# Substitutions in a minibinder designed against Skp

The target was the outer membrane chaperone Skp (OmpH) from Leadbetterella byssophila.

Target sequence: MKKTIFTLLFTLIGLSTIAQAKKVTVAYIFEDYIFENYNGVKKLNEELQKKQEEYQTAFNKIALEYQDANVKYQESMKNIANETSESINSKLKKVQELRAAAEQQQKDAEKELQEYMGVNIARVKNEIKAAAEKVSQQKGFQYVLTRNKADTPMSPYRVVLYTKDTAVPNISDEVLKILNGK

Starting binder sequence: MSEEMKKFVSFLIRRQRLTILALEELAKDSDGDDEKAEEEAKIVKEIFKKFFKKMFKLFFLLF

In silico complex, binder last:
Amino acid sequence: MKKTIFTLLFTLIGLSTIAQAKKVTVAYIFEDYIFENYNGVKKLNEELQKKQEEYQTAFNKIALEYQDANVKYQESMKNIANETSESINSKLKKVQELRAAAEQQQKDAEKELQEYMGVNIARVKNEIKAAAEKVSQQKGFQYVLTRNKADTPMSPYRVVLYTKDTAVPNISDEVLKILNGK
Amino acid sequence: MSEEMKKFVSFLIRRQRLTILALEELAKDSDGDDEKAEEEAKIVKEIFKKFFKKMFKLFFLLF
């Protein structure tokens, strides 16, 4: 009985030592690292660049038509005695319409790109959040903080002022694995 | 949509027009050499693609 009680006491002391082991409830991600390695971001960047090229092509078509119409109008103005009033006014109207079309195309492109970026950036950020939640549910994290590996002039919104990196898990790779379907 | 995002997008679209104007000036300077003008246009296009990605990254990380 005394040996059994002594053995239970050593076992209980050992369990208390194990129970005092650090419990980590905070993790972090490097959002700049995720940006560079998430295929969904890579795809969004490509889609944005394609849209911008399409806007450029549409603008160039209108700009060339405007230039041609303007040359024809200026030529008619140099030889106005050989032109009818209706012909001059028709050419002027075409120049004015093409200028307005070029300006409207720029306004439409700005609006469309603003809406597209707003929706798709928000979607991508929610996907990152959901992946971080999934890792956190699996590993028992209560908080996931965002960080950036690189200093940038545009990083005035740093949340983490200090971390002991050896004590706080970096879950960027686990989050990225979920995001990329691995 | 934030006012900063509207300004950023407006800058990107207006820069696209300025890039076109620069390509037209380069074509004039190439003395009718279509191969040289096409190569110069490729270089400017690639520079703009890299610039766009950098600005997109900065905007993405801000918000």
């Amino acid at each position: 009985m005394k040996k059994t009680i002594f053995t239970l006491l050593f076992t209980l002391i050992g369990l208390s030592t194990i129970a005092q082991a650090k419990k980590v409830t905070v993790a972090y991600i490097f959002e700049d690292y995720i940006f560079e390695n998430y295929n969904g971001v890579k795809k969004l960047n490509e889609e944005l660049q394609k849209k911008q090229e399409e806007y450029q092509t549409a603008f160039n078509k209108i700009a060339l038509e405007y230039q041609d119409a303007n040359v024809k109008y200026q030529e008619s103005m140099k030889n106005i005695a050989n032109e009818t009033s209706e012909s001059i006014n028709s050419k002027l109207k075409k120049v004015q319409e093409l200028r307005a079309a070029a300006e409207q195309q720029q306004k439409d492109a700005e609006k469309e790109l603003q809406e597209y970026m707003g929706v798709n950036i928000a979607r991508v950020k929610n996907e990152i959040k959901a992946a971080a939640e999934k890792v956190s549910q699996q590993k028992g994290f209560q908080y996931v903080l965002t960080r950036n590996k690189a200093d940038t002039p545009m990083s005035p919104y740093r949340v983490v002022l200090y971390t002991k990196d050896t004590a706080v898990p970096n879950i960027s790779d686990e989050v990225l694995k979920i995001l990329n379907g691995k | 949509m934030s006012e900063e995002m509207k300004k950023f997008v407006s800058f990107l679209i207006r820069r696209q027009r300025l890039t076109i104007l620069a390509l037209e000036e380069l074509a004039k300077d190439s003395d009718g050499d279509d191969e040289k003008a096409e190569e110069e246009a490729k270089i400017v296009k690639e520079i703009f693609k890299k610039f766009f990605k950098k600005m997109f990254k900065l905007f993405f990380l801000l918000f």

All structures and binding changes were computed rather than measured, and reflect how a structure prediction model judged each variant's interface.

## Trial 1: phenylalanine 52 to leucine

Phe52, in the binder's second helix, lay against target Leu48, Gln49 and Gln52. Its replacement with leucine was computed to be favorable, and the variant became the parent, the design on which further substitutions were made.

Leu52 kept only the contact with target Gln52, and the binder shifted. Binder Arg14 gained a contact with target Gln106 and a salt bridge to Glu110, while binder Phe8 left target Met117. The smaller side chain may have let the helices settle into a better position.

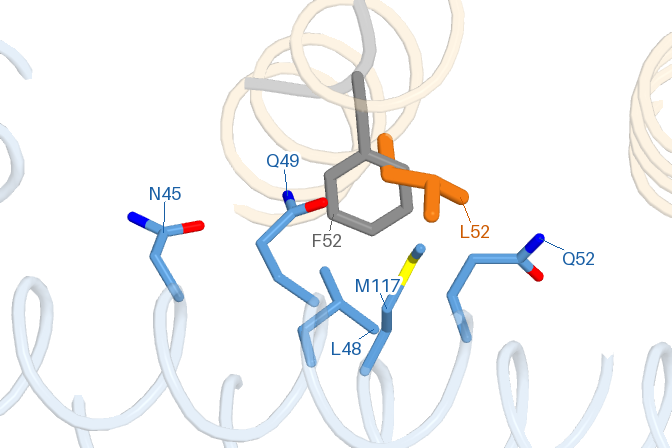
Binder phenylalanine 52 (gray) to leucine (orange), with target residues including Leu48, Gln49 and Gln52 in blue. Only one of the repeated predictions is pictured each time, with dashes for its possible hydrogen bonds; some don't hold up in repeat predictions, and the text doesn't count them.

## Trial 2: lysine 49 to glutamine

Binder Lys49, in the second helix, touched target Gln49 and shared a backbone hydrogen bond with it. Glutamine here was expected to hurt binding greatly, and the parent was kept.

The model could not place the variant reliably. Losing the positive charge near target Glu53, a salt bridge partner in the starting design, may have been responsible.

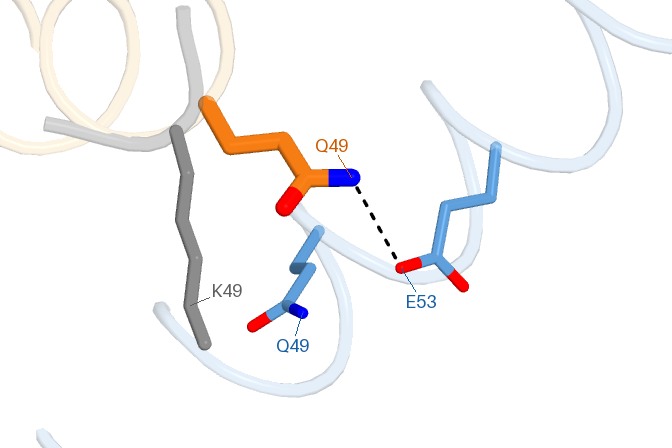
Binder lysine 49 to glutamine, with target Gln49 and Glu53.

## Trial 3: arginine 17 to valine and alanine 41 to leucine

In the binder's first helix, Arg17 hydrogen bonded to target Gln52 and met Gln56 through packing and a backbone hydrogen bond. Ala41, in its second helix, had no lasting target contact. The double variant was expected to be a weaker binder and was set aside.

Val17 retained the backbone bond and touched target Tyr55, Gln56 and Phe59, while Leu41 found no steady partner. Valine cannot reproduce arginine's side-chain hydrogen bonding, but this trial did not separate the two substitutions.

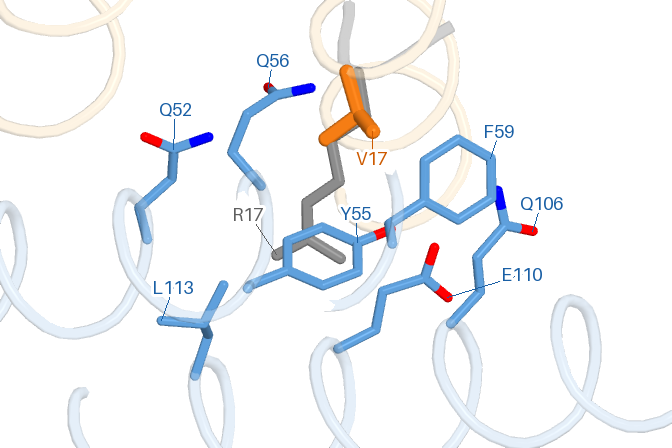
Binder arginine 17 to valine, with target residues including Gln52, Tyr55, Gln56 and Phe59.

## Trial 4: phenylalanine 56 to valine

Binder Phe56 reached from the second helix into a mostly nonpolar patch formed by target Phe35, Leu44, Asn45, Leu48, Met117 and Ile121. Valine was computed to be strongly unfavorable and was not kept.

No dependable binding arrangement emerged. Valine was probably too short to fill the space the ring had occupied, and its branched side chain is also less suited to a helix.

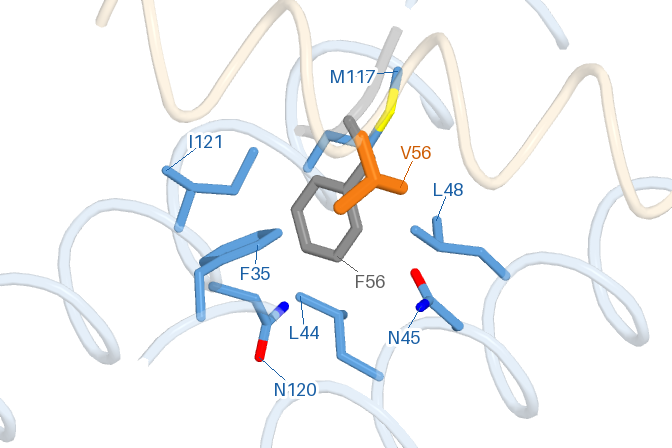
Binder phenylalanine 56 to valine, with target residues including Phe35, Leu44, Leu48, Met117 and Ile121.

## Trial 5: glutamate 24 to phenylalanine and alanine 41 to leucine

Binder Glu24, in the first helix, hydrogen bonded to target Asn60, whereas binder Ala41 lacked a steady contact. Together, phenylalanine and leucine at these positions were expected to hurt considerably, so the parent stood.

Phe24 rested against target Asn60, Ala63 and Leu64, and Leu41 remained unengaged. Binder Leu21 gained a contact with target Phe59, but binder Arg14 and Arg17 lost theirs with target Gln106 and Gln56, respectively. The added nonpolar packing apparently did not offset the losses, which could have come from either substitution.

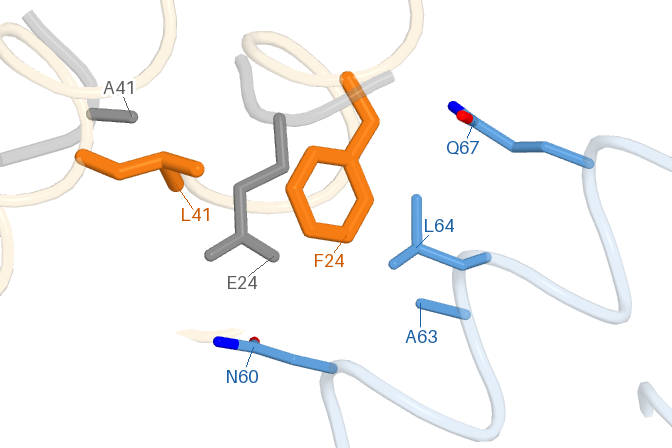
Binder glutamate 24 to phenylalanine and alanine 41 to leucine, with the parent overlaid on the new pose beside target Asn60, Ala63, Leu64 and Gln67.

## Trial 6: phenylalanine 48 to glutamine

Phe48, in the binder's second helix, leaned on target Gln52. With glutamine in its place, the design was expected to be a much weaker binder and was dropped.

Its position on the target was uncertain. The ring may have provided a broad packing surface, or support for the binder's own fold, that a flexible polar side chain could not.

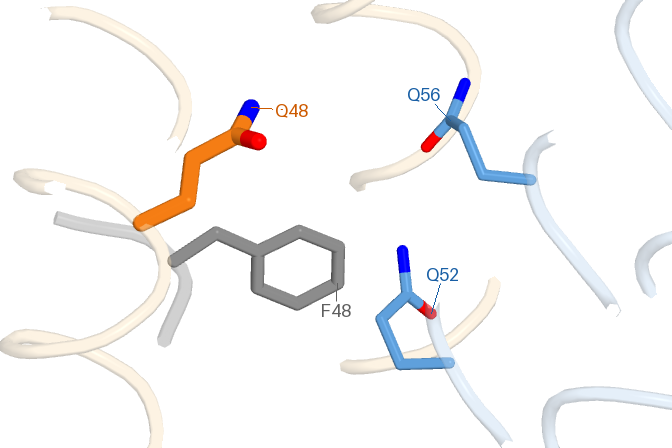
Binder phenylalanine 48 to glutamine, overlaid on the parent's pose beside target Gln52 and Gln56.

## Trial 7: glutamate 24 to phenylalanine

Binder Glu24, the hydrogen bond partner of target Asn60, was next changed to phenylalanine alone. The substitution was computed to be highly unfavorable, leaving the parent in place.

The predicted complex was too uncertain to assign contacts. In this parent, the ring may have been unable to pack well enough to repay the lost hydrogen bond.

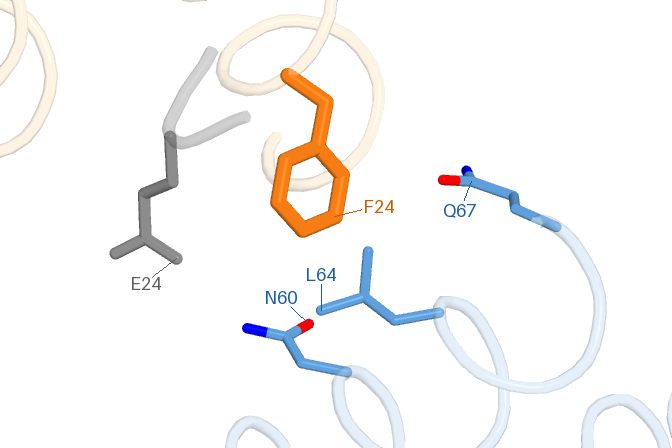
Binder glutamate 24 to phenylalanine, overlaid on the parent's pose beside target Asn60, Leu64 and Gln67.

## Trial 8: alanine 41 to leucine

Binder Ala41, which had no steady partner on the target, was also changed alone. Leucine was expected to hurt severely and was not adopted.

The variant had no reliable placement, and the parent's contacts did not explain the loss. Extra bulk might have disturbed the binder's helices. The penalty had been smaller alongside Val17 in trial 3, suggesting that it depended on context.

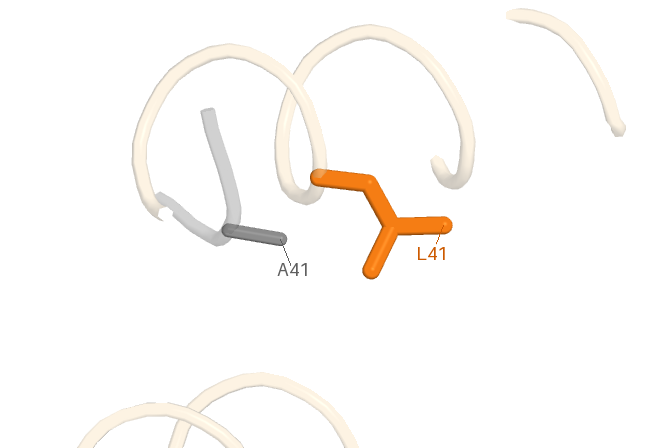
Binder alanine 41 to leucine, overlaid on the parent's pose, with no target residue near enough to be drawn.

## Trial 9: lysine 6 to valine

Binder Lys6, early in the first helix, only grazed target Gln114. Valine was computed to be roughly neutral, and the parent was retained.

Val6 made the same marginal contact, suggesting that lysine's charge and length contributed little in this pose.

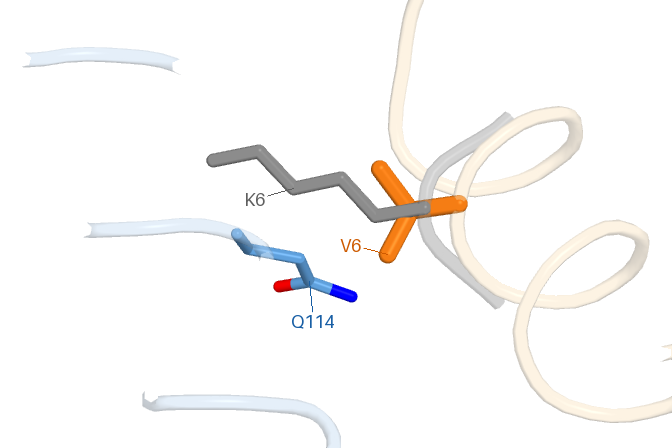
Binder lysine 6 to valine, with target Gln114.

## Trial 10: glutamine 16 to leucine and glutamate 24 to phenylalanine

Both positions lay in the binder's first helix, where Gln16 had no persistent target contact and Glu24 hydrogen bonded to target Asn60. The variant carrying leucine and phenylalanine was expected to be a stronger binder, and it became the parent.

In a shifted pose, Leu16 nestled among target Gln52, Tyr55, Gln56 and Phe59, and Phe24 covered target Ala63 and Leu64. Binder Val9 and Leu12 gained nonpolar contacts, although binder Arg14 lost its salt bridge to target Glu110.

Phe24 alone had been computed to be highly unfavorable in the same parent, so Leu16 made the difference, perhaps by seating the helix against the target's aromatic residues in a way that accommodated Phe24. Leu16 was not tried alone, leaving open whether Phe24 added anything.

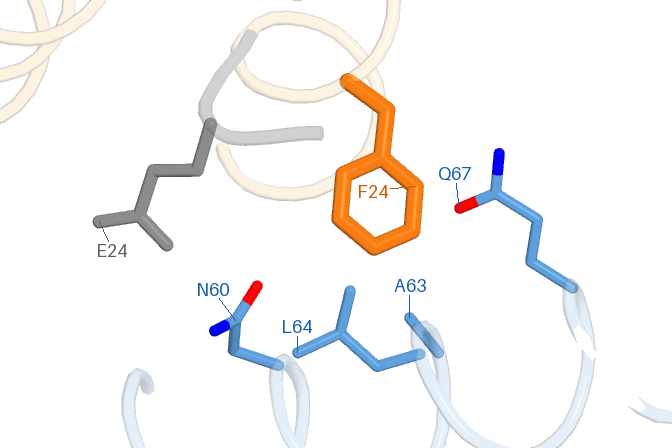
Binder glutamate 24 to phenylalanine, with the earlier binder overlaid on the new pose beside target Asn60, Ala63, Leu64 and Gln67.

## Trial 11: lysine 45 to arginine and phenylalanine 59 to isoleucine

In the second helix, binder Lys45 brushed target Gln52 and Gln56, and binder Phe59 lay against target Met117 and Ile121. The paired substitutions were computed to be strongly unfavorable, and neither was carried forward.

Arg45 only skimmed target Gln56, while Ile59 kept target Ile121 but lost Met117. Binder Met55 picked up that methionine, yet binder Lys6, Val9 and Leu12 lost contacts. Removing the ring may have loosened this end of the interface, though the arginine could also have contributed.

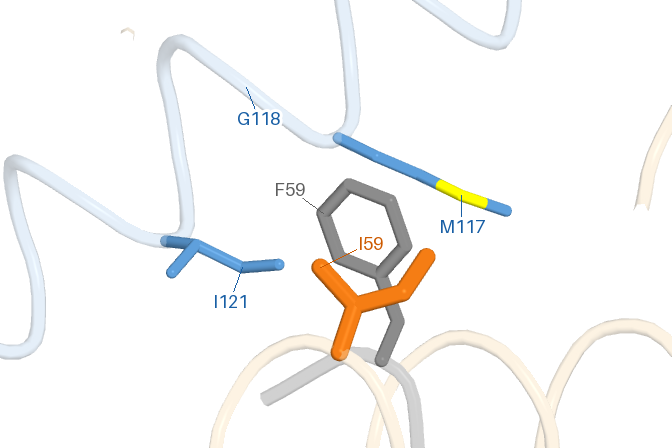
Binder phenylalanine 59 to isoleucine, with target Met117, Gly118 and Ile121.

## Trial 12: arginine 17 to valine

Binder Arg17 now lay along target Phe59 and Gln106, forming a hydrogen bond to the latter and a salt bridge to target Glu103. Valine was expected to make a far weaker binder, so arginine stayed.

The model found no convincing arrangement for the complex. A short, uncharged side chain could supply neither polar interaction, which probably accounted for the loss.

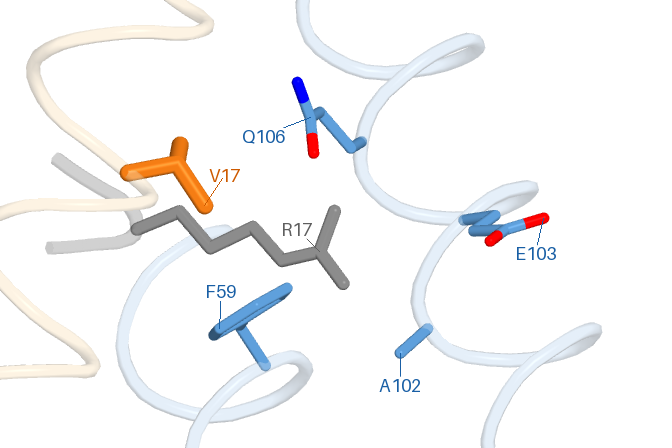
Binder arginine 17 to valine, with target Phe59, Ala102, Glu103 and Gln106.

## Trial 13: arginine 14 to glycine

Binder Arg14, in the first helix, made only glancing contact with target Gln106. Changing it to glycine was expected to hurt, and the parent was unchanged.

Gly14 had no steady target contact. With so little direct contact lost, glycine's tendency to destabilize helices was a plausible cause.

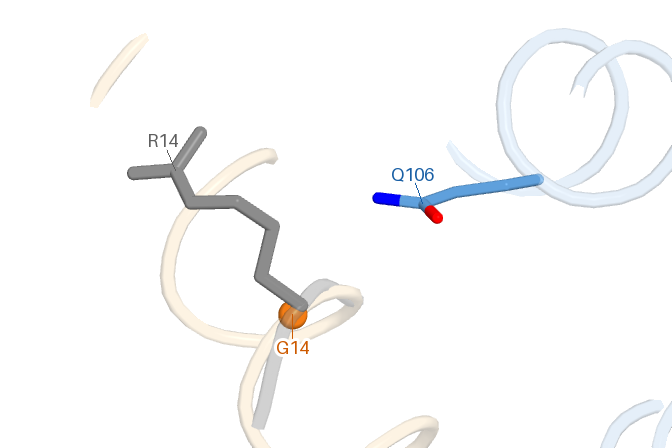
Binder arginine 14 to glycine, with target Gln106.

## Trial 14: arginine 17 to isoleucine

Isoleucine replaced binder Arg17, which engaged target Phe59, Glu103 and Gln106. This substitution was computed to be very unfavorable and was discarded.

No trustworthy pose was obtained. Offering more nonpolar surface than valine did not rescue the position, consistent with a need for arginine's reach, charge and hydrogen bonding.

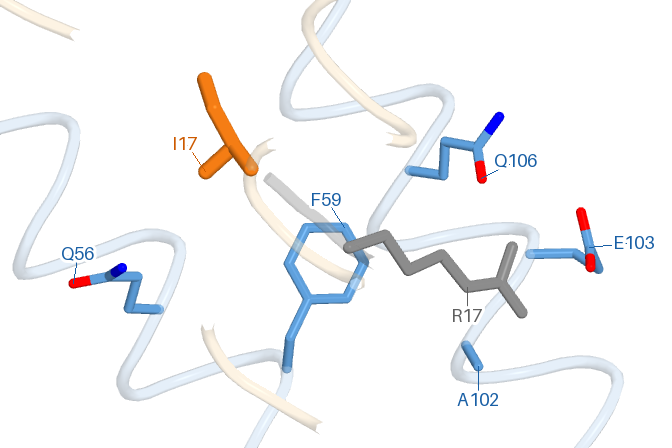
Binder arginine 17 to isoleucine, overlaid on the parent's pose beside target residues including Phe59, Glu103 and Gln106.

## Trial 15: phenylalanine 59 to tryptophan

Binder Phe59, in contact with target Met117 and Ile121, was enlarged to tryptophan. The result was expected to be a much weaker binder, and phenylalanine was kept.

The variant could not be positioned with confidence. The larger ring system may not have fitted against the target helix, so aromatic character alone appeared insufficient.

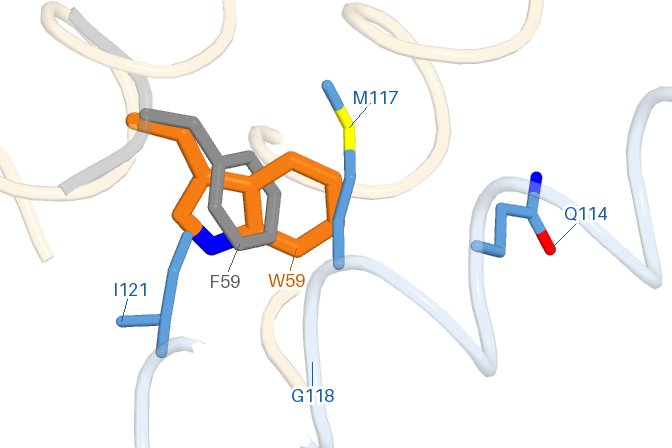
Binder phenylalanine 59 to tryptophan, with target Gln114, Met117, Gly118 and Ile121.

## Trial 16: phenylalanine 63 to serine

Phe63, in the binder's C-terminal loop, only lightly met target Lys125. Serine was computed to be favorable and was carried forward.

Ser63 formed a backbone hydrogen bond with that lysine. Farther away, binder Met1 gained contacts with target Met117 and Gly118, and binder Ser10 hydrogen bonded to target Gln114, while binder Leu12 and Ile13 lost some packing. A small polar residue may have let the terminus approach more closely than a largely unused ring did.

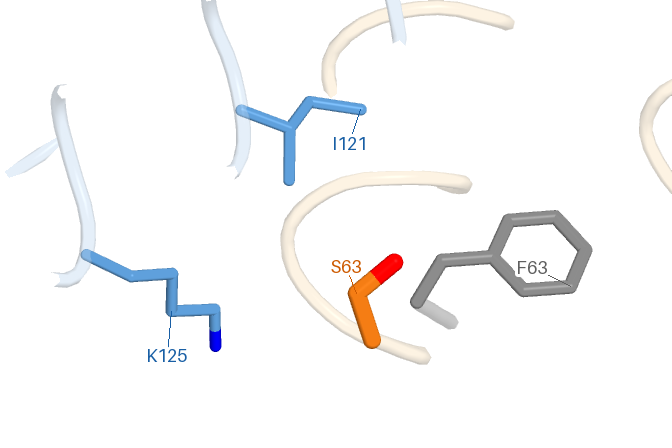
Binder phenylalanine 63 to serine, with target Ile121 and Lys125.

## The resulting design

The best design came from trial 16 and combined glutamine 16 to leucine, glutamate 24 to phenylalanine, phenylalanine 52 to leucine and phenylalanine 63 to serine. It was expected to be a much stronger binder than the starting design, and its interface was predicted with confidence.

Final binder sequence: MSEEMKKFVSFLIRRLRLTILALFELAKDSDGDDEKAEEEAKIVKEIFKKFLKKMFKLFFLLS

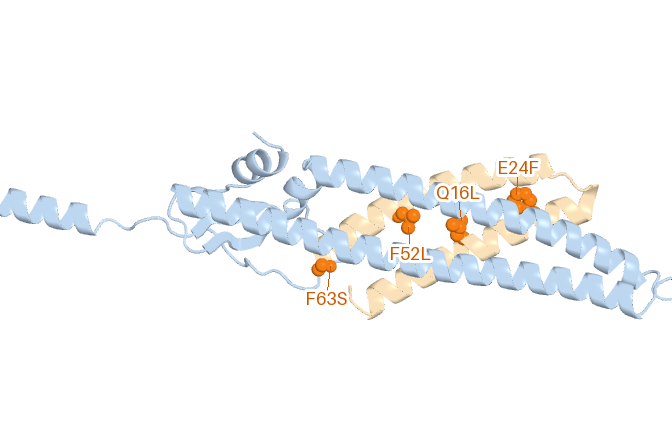
The whole final complex, with the target in pale blue, the binder in pale orange and the side chains that differ from the start as orange spheres.

## What the predictions favored against Skp

Along the binder's first helix, the predictions favored leucine at 16 against target Phe59 and arginine at 17 reaching toward target Glu103 and Gln106. Phenylalanine at 24, over target Ala63 and Leu64, was accepted only alongside binder Leu16. Binder position 6 tolerated valine as well as lysine.

Along the second helix, they favored phenylalanine at 56 in the nonpolar patch around target Phe35, Leu48 and Ile121, at 48 against target Gln52, and at 59 against target Met117. Binder Phe60 also packed extensively but was never varied. Lysine was preferred at binder position 49, near target Glu53, as were the smaller leucine at 52 and a small polar residue at 63.

The predictions argued against valine or isoleucine at binder position 17, glycine at 14, leucine at 41, glutamine at 48 or 49, valine at 56 and tryptophan at 59. Arginine at 45 and isoleucine at 59 were disfavored as a pair.